A small acidic protein poses a mixed problem of recognition: a binder must cover its exposed hydrocarbon while accommodating the charges and backbone groups alongside. The target here is an acyl carrier protein from Streptomycetaceae, the site spans helix and loop, and the binder is a nanobody. All structures are models, and every gain, loss or neutral effect is a computed estimate rather than a measurement.

Target: MSATRSGVELSPERKAQVKEIVCEVLEVDPAEVLDSTLFIEELDADSLRTIEMLAGLERTLGIDLAEAPIEGMVNLDGVYAVVAESEAK

Starting nanobody: QVQLVETGGGLVQAGGSLRLSCAASGRPFSRLVMAWFRQAPGTEREFVALILEGLLTHYADSVKGRFVISRDNDKNMAYLQMNSLKSEDTAIYYCGAVGLSDFTPLSEGLYEWYWGQGTQVTVSS

Structure prediction before any mutation:
């Protein structure tokens, strides 16, 4: 007997893809970014960078992020959660 | 295919306010980045403001603090509230739109954007 769980956590491979996209948009070295590194306070991101990030993720991953909840997208952990929730739908 | 129609332009005295409206049709409104650009005679069209949703907005430095972009997805409308208007704000104002997946940095060009016909804003001394 095995319960099928709703996947709200991305695989390590998927997280790597997401991180690569985000770091390309933010023009930062992925090796210098932790999953907890704050985009605004530590990487000087703004709303325009957030929209660019969503566009890049949507384009590359083929998912719909136009109405994504943005309040938690303050670091990579938050982005992973939004992508995982979008893909689970 | 997206069609955009601007309204609300006109003549206003310096220091005054004006609200522009943009009606969108065609694609689902919620999947569009909506924006305002403007063009004065003898200049290139310049970015004013853009919005995807809620607090995801961006403004040109020259209008920050004076202009507010907003949208009403139920009515397929975008708005530009212009306050503290100056003579240098005189221009034809264009509503623009692009699908989120087609959005690229503004410095890289405005590929796949849809445009309205524009509305004149004239700010007198």
């Amino acid at each position: 007997m095995s319960a099928t769980r709703s996947g709200v956590e991305l695989s390590p491979e998927r997280k790597a893809q997401v991180k690569e996209i985000v770091c390309e948009v933010l023009e930062v070295d992925p090796a210098e970014v932790l999953d907890s590194t704050l985009f605004i306070e530590e990487l000087d991101a703004d709303s325009l960078r957030t929209i660019e990030m969503l566009a890049g993720l949507e384009r590359t991953l083929g998912i719909d992020l136009a109405e994504a909840p943005i309040e938690g997208m303050v670091n990579l952990d938050g982005v992973y959660a939004v992508v995982a929730e979008s893909e689970a739908k | 295919q997206v069609q955009l129609v601007e309204t609300g332009g006109g003549l206003v005295q310096a220091g005054g306010s004006l609200r522009l409206s943009c009606a969108a049709s065609g694609r689902p409104f919620s999947r569009l980045v909506m924006a305002w650009f403007r063009q004065a005679p003898g200049t290139e069209r310049e970015f004013v403001a853009l919005i995807l949703e809620g607090l995801l907005t961006h403004y040109a430095d020259s209008v920050k603090g004076r202009f507010v972009i907003s949208r009403d997805n139920d009515k397929n409308m975008a708005y530009l509230q212009m306050n503290s208007l100056k003579s240098e704000d005189t221009a034809i104002y264009y509503c623009g739109a692009v699908g989120l997946s087609d959005f690229t940095p503004l410095s890289e060009g405005l590929y796949e954007w849809y445009w309205g016909q524009g509305t004149q804003v004239t700010v007198s001394s």

Numbering runs sequentially along each chain, not by an antibody scheme. Each step makes substitutions in the parent, the best design so far, and the substituted residues are always the binder's.

## Step 1: Positions 31, 56 and 102

Predicted binding for the R31E, L56Y, D102I variant seems weaker than for the parent, which is kept. The binder shifts pose. In CDR1, position 31 trades salt bridges with target E58 and D64 for a backbone hydrogen bond with target R59. In CDR2, Y56 leaves target S47, T50 and I51 for the loop from L65 to I70, while I102 in CDR3 finds no stable partner. Charge reversal near acids is a plausible cost, but the substitutions cannot be judged separately.

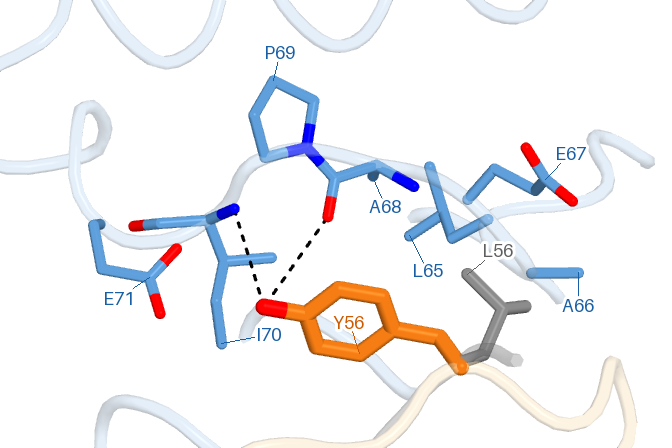
L56Y near target L65 to E71, with the parent laid onto the new pose; the old side chain is gray, the new one orange and the target's residues blue. In every panel, a dashed line is a polar contact in that particular model; the text counts only contacts that most of the models share.

## Step 2: Histidine at 103

Predicted binding after F103H is sharply reduced, and the parent stands. F103, in CDR3, lies against target L48, I51, E52 and A55 and makes a backbone hydrogen bond with R59. Histidine holds none of these, and the pose changes. Its smaller, polar ring probably suits this largely nonpolar helical face poorly.

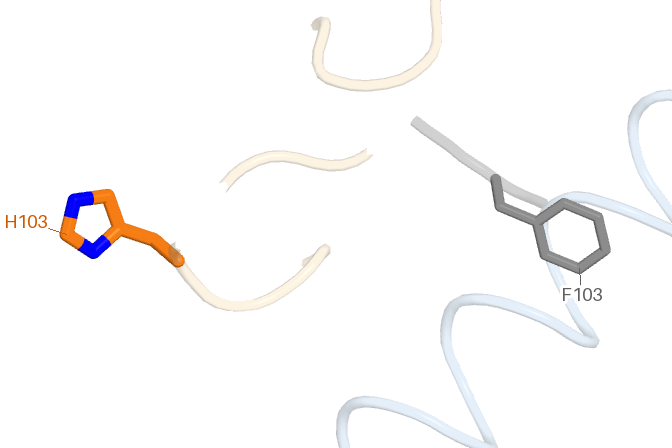
F103H, with the parent laid onto the new pose and no target residue near enough to draw.

## Step 3: Lysine at 101

If S101K is introduced, the computed verdict is severe impairment, so serine stays. S101, in CDR3, rests against target E58 and forms backbone hydrogen bonds with E58 and R59. The variant sits differently, with lysine making no lasting contact. A long cation may not fit where the chains approach so closely, even beside an acid.

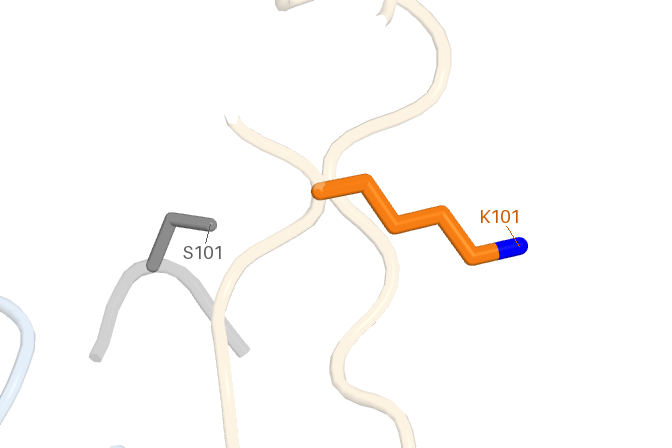
S101K, with the parent laid onto the new pose and no target residue within drawing range.

## Step 4: Positions 50, 52 and 103

After L50W, L52S and F103L, the binder is predicted to bind far more loosely, and the variant is dropped. No reliable binding arrangement emerges. In the parent, the CDR2 leucines 50 and 52 touch target L48 and I51 respectively, beside the patch under F103. Reshaping these hydrophobic side chains together probably spoils their fit, though no single one can be blamed.

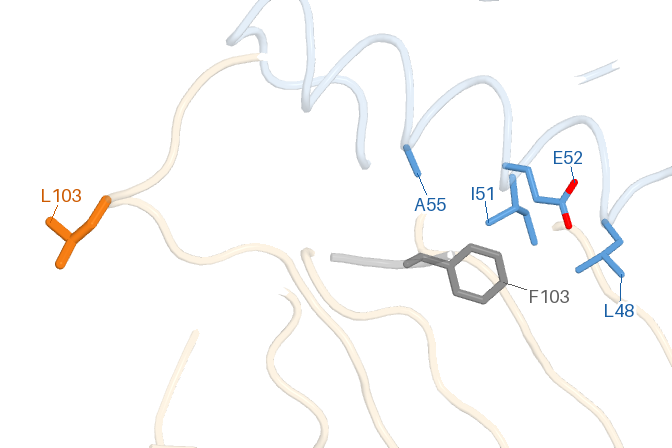
F103L, laid onto the parent's pose, near target L48, I51, E52 and A55.

## Step 5: Proline at 54

Computed binding strength for the G54P variant seems higher, and it becomes the parent. Neither glycine nor proline at this CDR2 position keeps contact with the target, although binder S101 now leans on target R59. Proline restricts backbone rotation and may hold the loop nearer its bound shape, an inference the contacts cannot confirm.

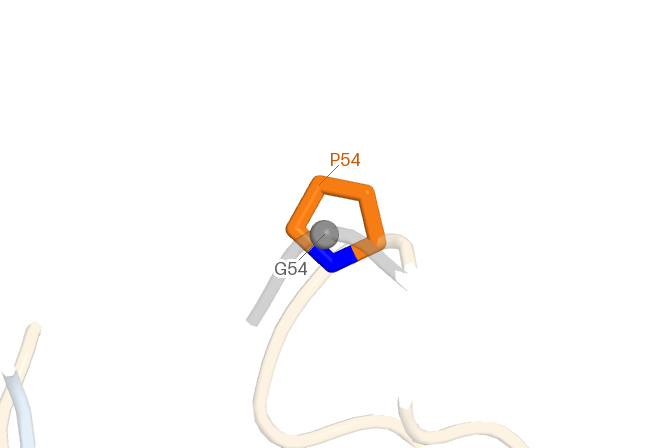
G54P, with no target residue close enough to show.

## Step 6: Glutamine at 103

Modelled binding after F103Q is greatly reduced, so phenylalanine remains. The variant has no dependable pose. Like histidine, glutamine brings polar groups to the surface around target L48, I51 and A55, and both results suggest a need for a broad nonpolar face.

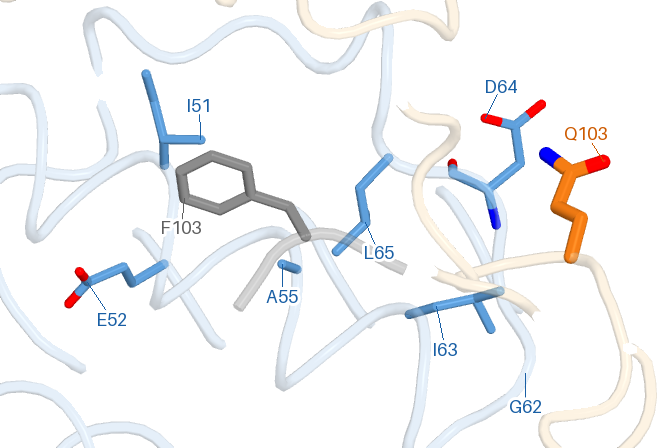
Target I51, E52, A55 and G62 to L65 around F103Q, laid onto the parent's pose.

## Step 7: Methionine at 56

With L56M, the predicted verdict is impairment, and leucine is retained. Methionine still reaches target T50, I51 and I70, but exchanges S47 for L54. Both side chains are hydrophobic, so the difference may lie in leucine's branched shape or methionine's greater flexibility.

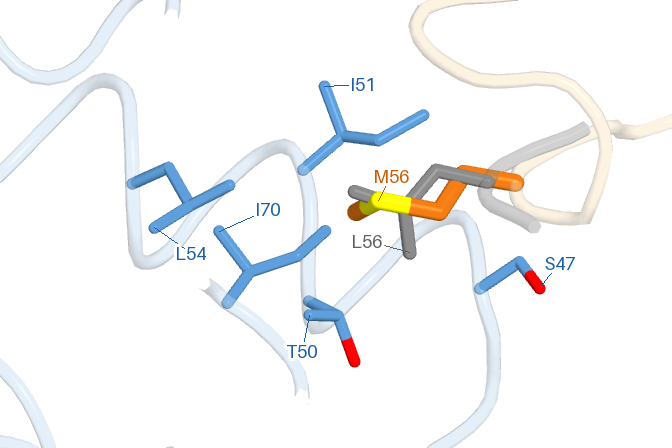
L56M among target S47, T50, I51, L54 and I70.

## Step 8: Positions 56, 102 and 104

After L56N, D102W and T104Y, the binder is expected to bind much more loosely, and the parent is kept. The model cannot place the variant with confidence. Asparagine puts an amide where leucine meets target I51 and I70, and large rings replace CDR3 residues that only graze target R59. Lost hydrophobic contact, crowding or both could be responsible.

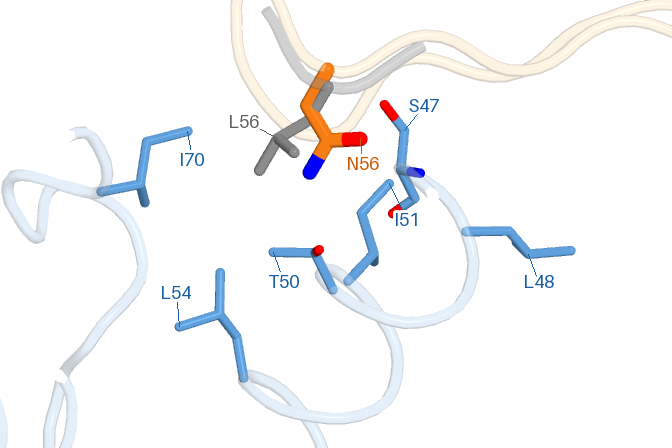
L56N, laid onto the parent's pose, near target S47, L48, T50, I51, L54 and I70.

## Step 9: Histidine at 102

Predicted binding for the D102H variant seems level with the parent, which stays. The aspartate's faint contact with target R59 disappears, as does the packing of binder S101 on that residue. Neither appears to matter much, so that packing is a weak explanation for the effect of G54P.

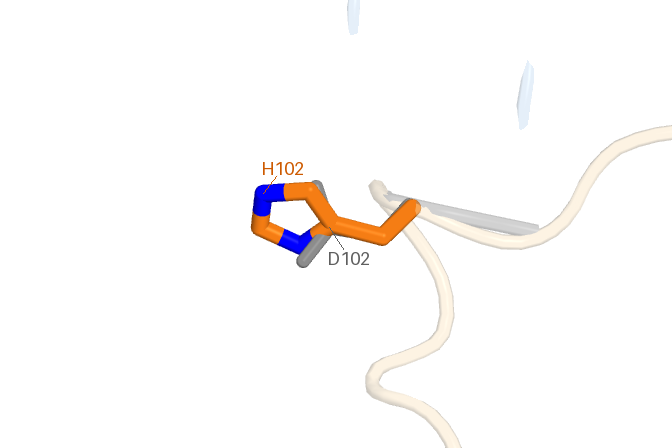
D102H, with no target residue nearby to draw.

## Step 10: Lysine at 31

Computed binding after R31K is improved, and the substitution is carried forward. In this parent, arginine pairs with target D64 and rests on A66. Lysine does the same, while binder S101 stops packing on target R59. The charge complementary to D64 is preserved, but the contacts do not explain the gain.

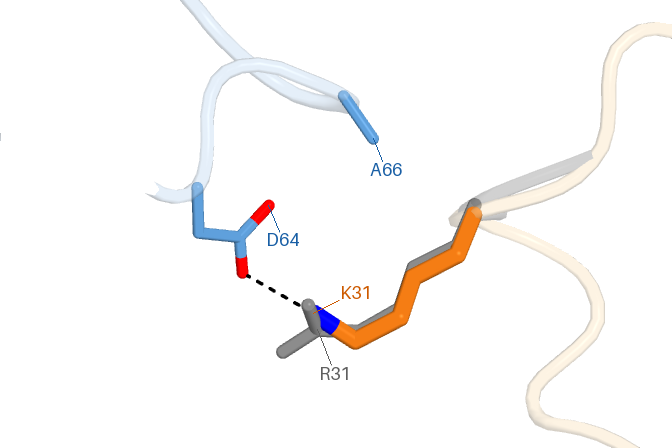
R31K beside target D64 and A66.

## Step 11: Positions 53, 99 and 105

If E53Q, G99R and P105V are introduced, the modelled verdict is improvement, and all three enter the parent. In CDR2, E53 lies against target I70, whereas Q53 hydrogen-bonds to the backbone of target A66 and A68. An amide can donate to backbone carbonyls, as a carboxylate cannot. In CDR3, position 99 remains without a steady partner, and V105 only brushes target E52, on which proline rested.

Binder L52 gains target A66, while binder L50 and L55 ease away from target L48 and I70 respectively. The new hydrogen bonds and a more positive binder facing an acidic target may both help, but no substitution is isolated.

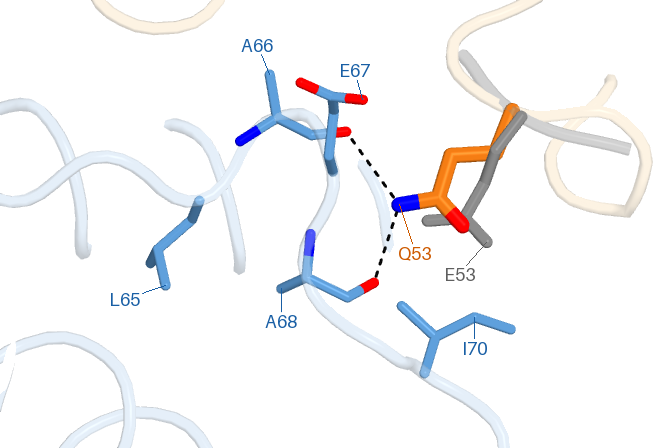
E53Q beside target L65, A66, E67, A68 and I70.

## Step 12: Positions 58, 103 and 106

After H58G, F103M and L106I, predicted binding is far looser, and none is kept. In the parent, H58 of CDR2 joins F103 and L106 of CDR3 around target L48, and each replacement gives up that contact. M103 retains only target I51 and the backbone hydrogen bond with R59, while I106 skims target E52. Uncovering L48 is a plausible shared cause.

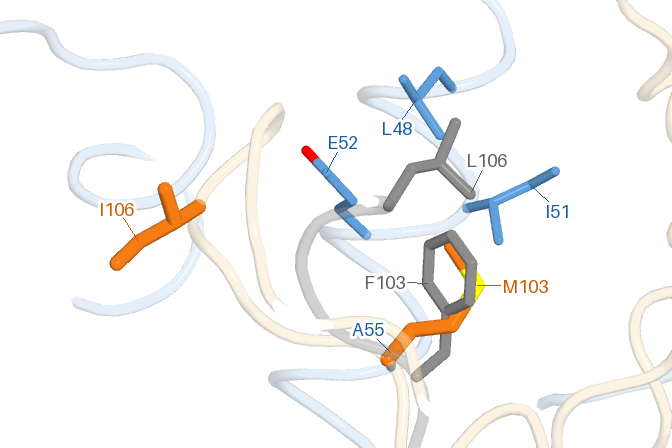
F103M and L106I near target L48, I51, E52 and A55.

## Step 13: Positions 31, 53 and 58

Computed binding for the K31R, Q53K, H58D variant seems weaker, so the parent holds. R31 keeps lysine's partners, and D58 still touches target L48, now setting a charge against hydrocarbon. K53 bonds to the backbone of target A66 but not A68, and lies against I70. Binder L50 regains target L48, while binder L52 and L100 lose target A66 and L65 respectively. Undoing R31K probably contributes, but its share is unknown.

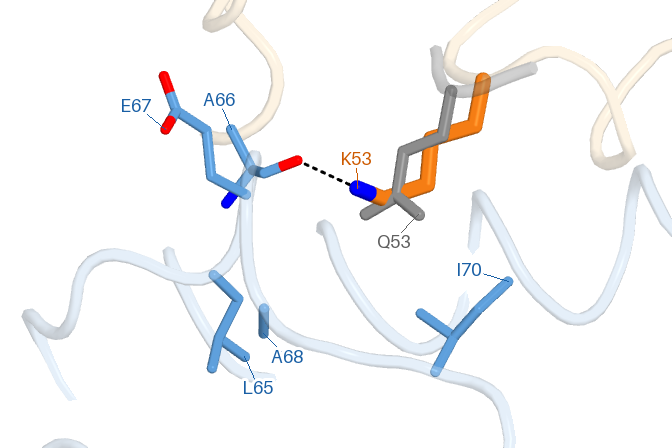
Q53K beside the target loop residues L65 to A68 and I70.

## Step 14: Asparagine at 52

Predicted binding after L52N is sharply reduced, and leucine stays. Leucine spans target I51 in the helix and A66 in the loop, whereas asparagine reaches only I51. Binder L100 also loses target L65, though binder Q53 picks up I70. Partly burying an amide in this nonpolar space is probably costly.

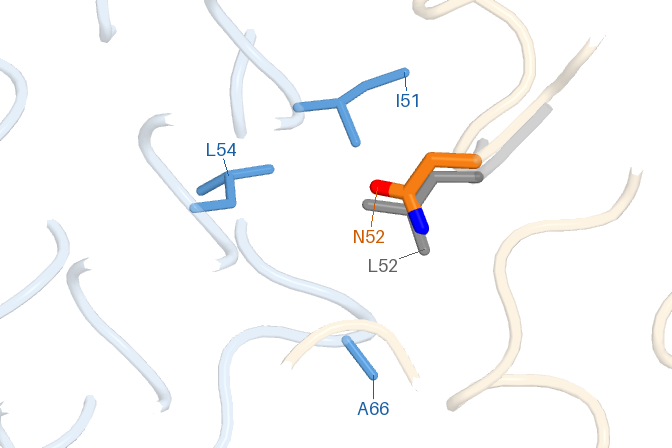
L52N with target I51, L54 and A66.

## Step 15: Alanine at 57

With T57A, the computed verdict is no appreciable change, and the parent is retained. Both side chains at this CDR2 position make only glancing contact with target S47, so the threonine hydroxyl appears dispensable.

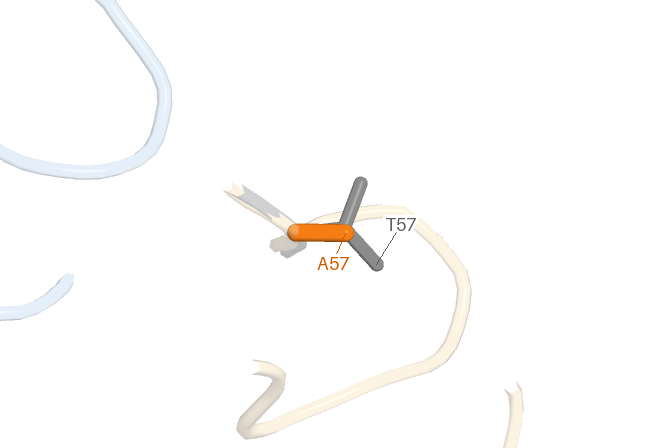
T57A, with no target residue close enough to appear.

## Step 16: Positions 33, 50 and 55

After V33I, L50M and L55T, the binder is expected to bind about as before, and the variant is not adopted. I33 in CDR1 and M50 in CDR2 turn marginal contacts with target I51 into firmer packing, while T55 stays at the fringe near target S47 and I70. The added contact may be worth little, or the effects may cancel.

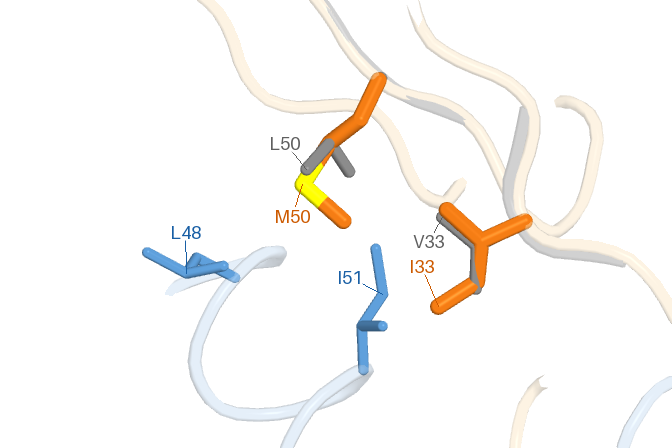
L50M and V33I near target L48 and I51.

## Step 17: Proline at 52

Modelled binding for the L52P variant seems weaker, and the parent is kept. Like asparagine, proline holds target I51 but misses A66. Binder T57 and H58 gain hydrogen bonds with target S47, and binder L50 meets I51, while binder L56 loses S47. The penalty is milder than for asparagine, consistent with a position that needs both nonpolar character and reach.

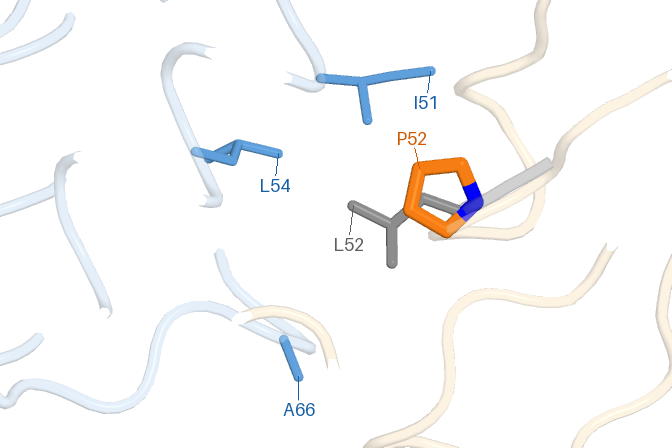
L52P with target I51, L54 and A66.

## What the target asks of a binder

The best design carries R31K, E53Q, G54P, G99R and P105V. Its interface is modelled with confidence, and its predicted binding is far stronger than that of the starting nanobody.

Final nanobody: QVQLVETGGGLVQAGGSLRLSCAASGRPFSKLVMAWFRQAPGTEREFVALILQPLLTHYADSVKGRFVISRDNDKNMAYLQMNSLKSEDTAIYYCGAVRLSDFTVLSEGLYEWYWGQGTQVTVSS

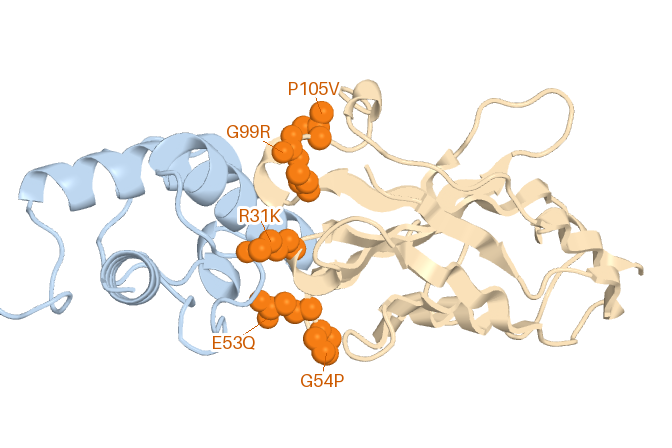
The whole final complex, with the target pale blue, the binder pale orange and side chains that differ from the start as orange spheres.

The predictions favor well-fitted hydrophobic side chains over the target's helical face. Binder F103 covers target L48, I51, E52 and A55, with binder H58 and L106 also enclosing L48. Binder L52 bridges target I51 and A66, and binder L56 lies across target S47, T50, I51 and I70. Binder L100 spans helix and loop, though it is never varied.

Around this core, they favor a compact serine at binder 101 beside target E58 and R59, lysine at 31 for target D64, and proline at 54. Glutamine at 53 suits the target's loop backbone, but its benefit is seen only together with R99 and V105. Binder S30, also untested, hydrogen-bonds to target E67.

The predictions disfavor polar replacements at binder 52 and 103, proline at 52, methionine at 56 and lysine at 101. Combinations that uncover target L48 or put an acid at binder 31 also fare badly. Binder 57 and 102 tolerate the single substitutions tried, and extra contact with target I51 does not by itself ensure better predicted binding.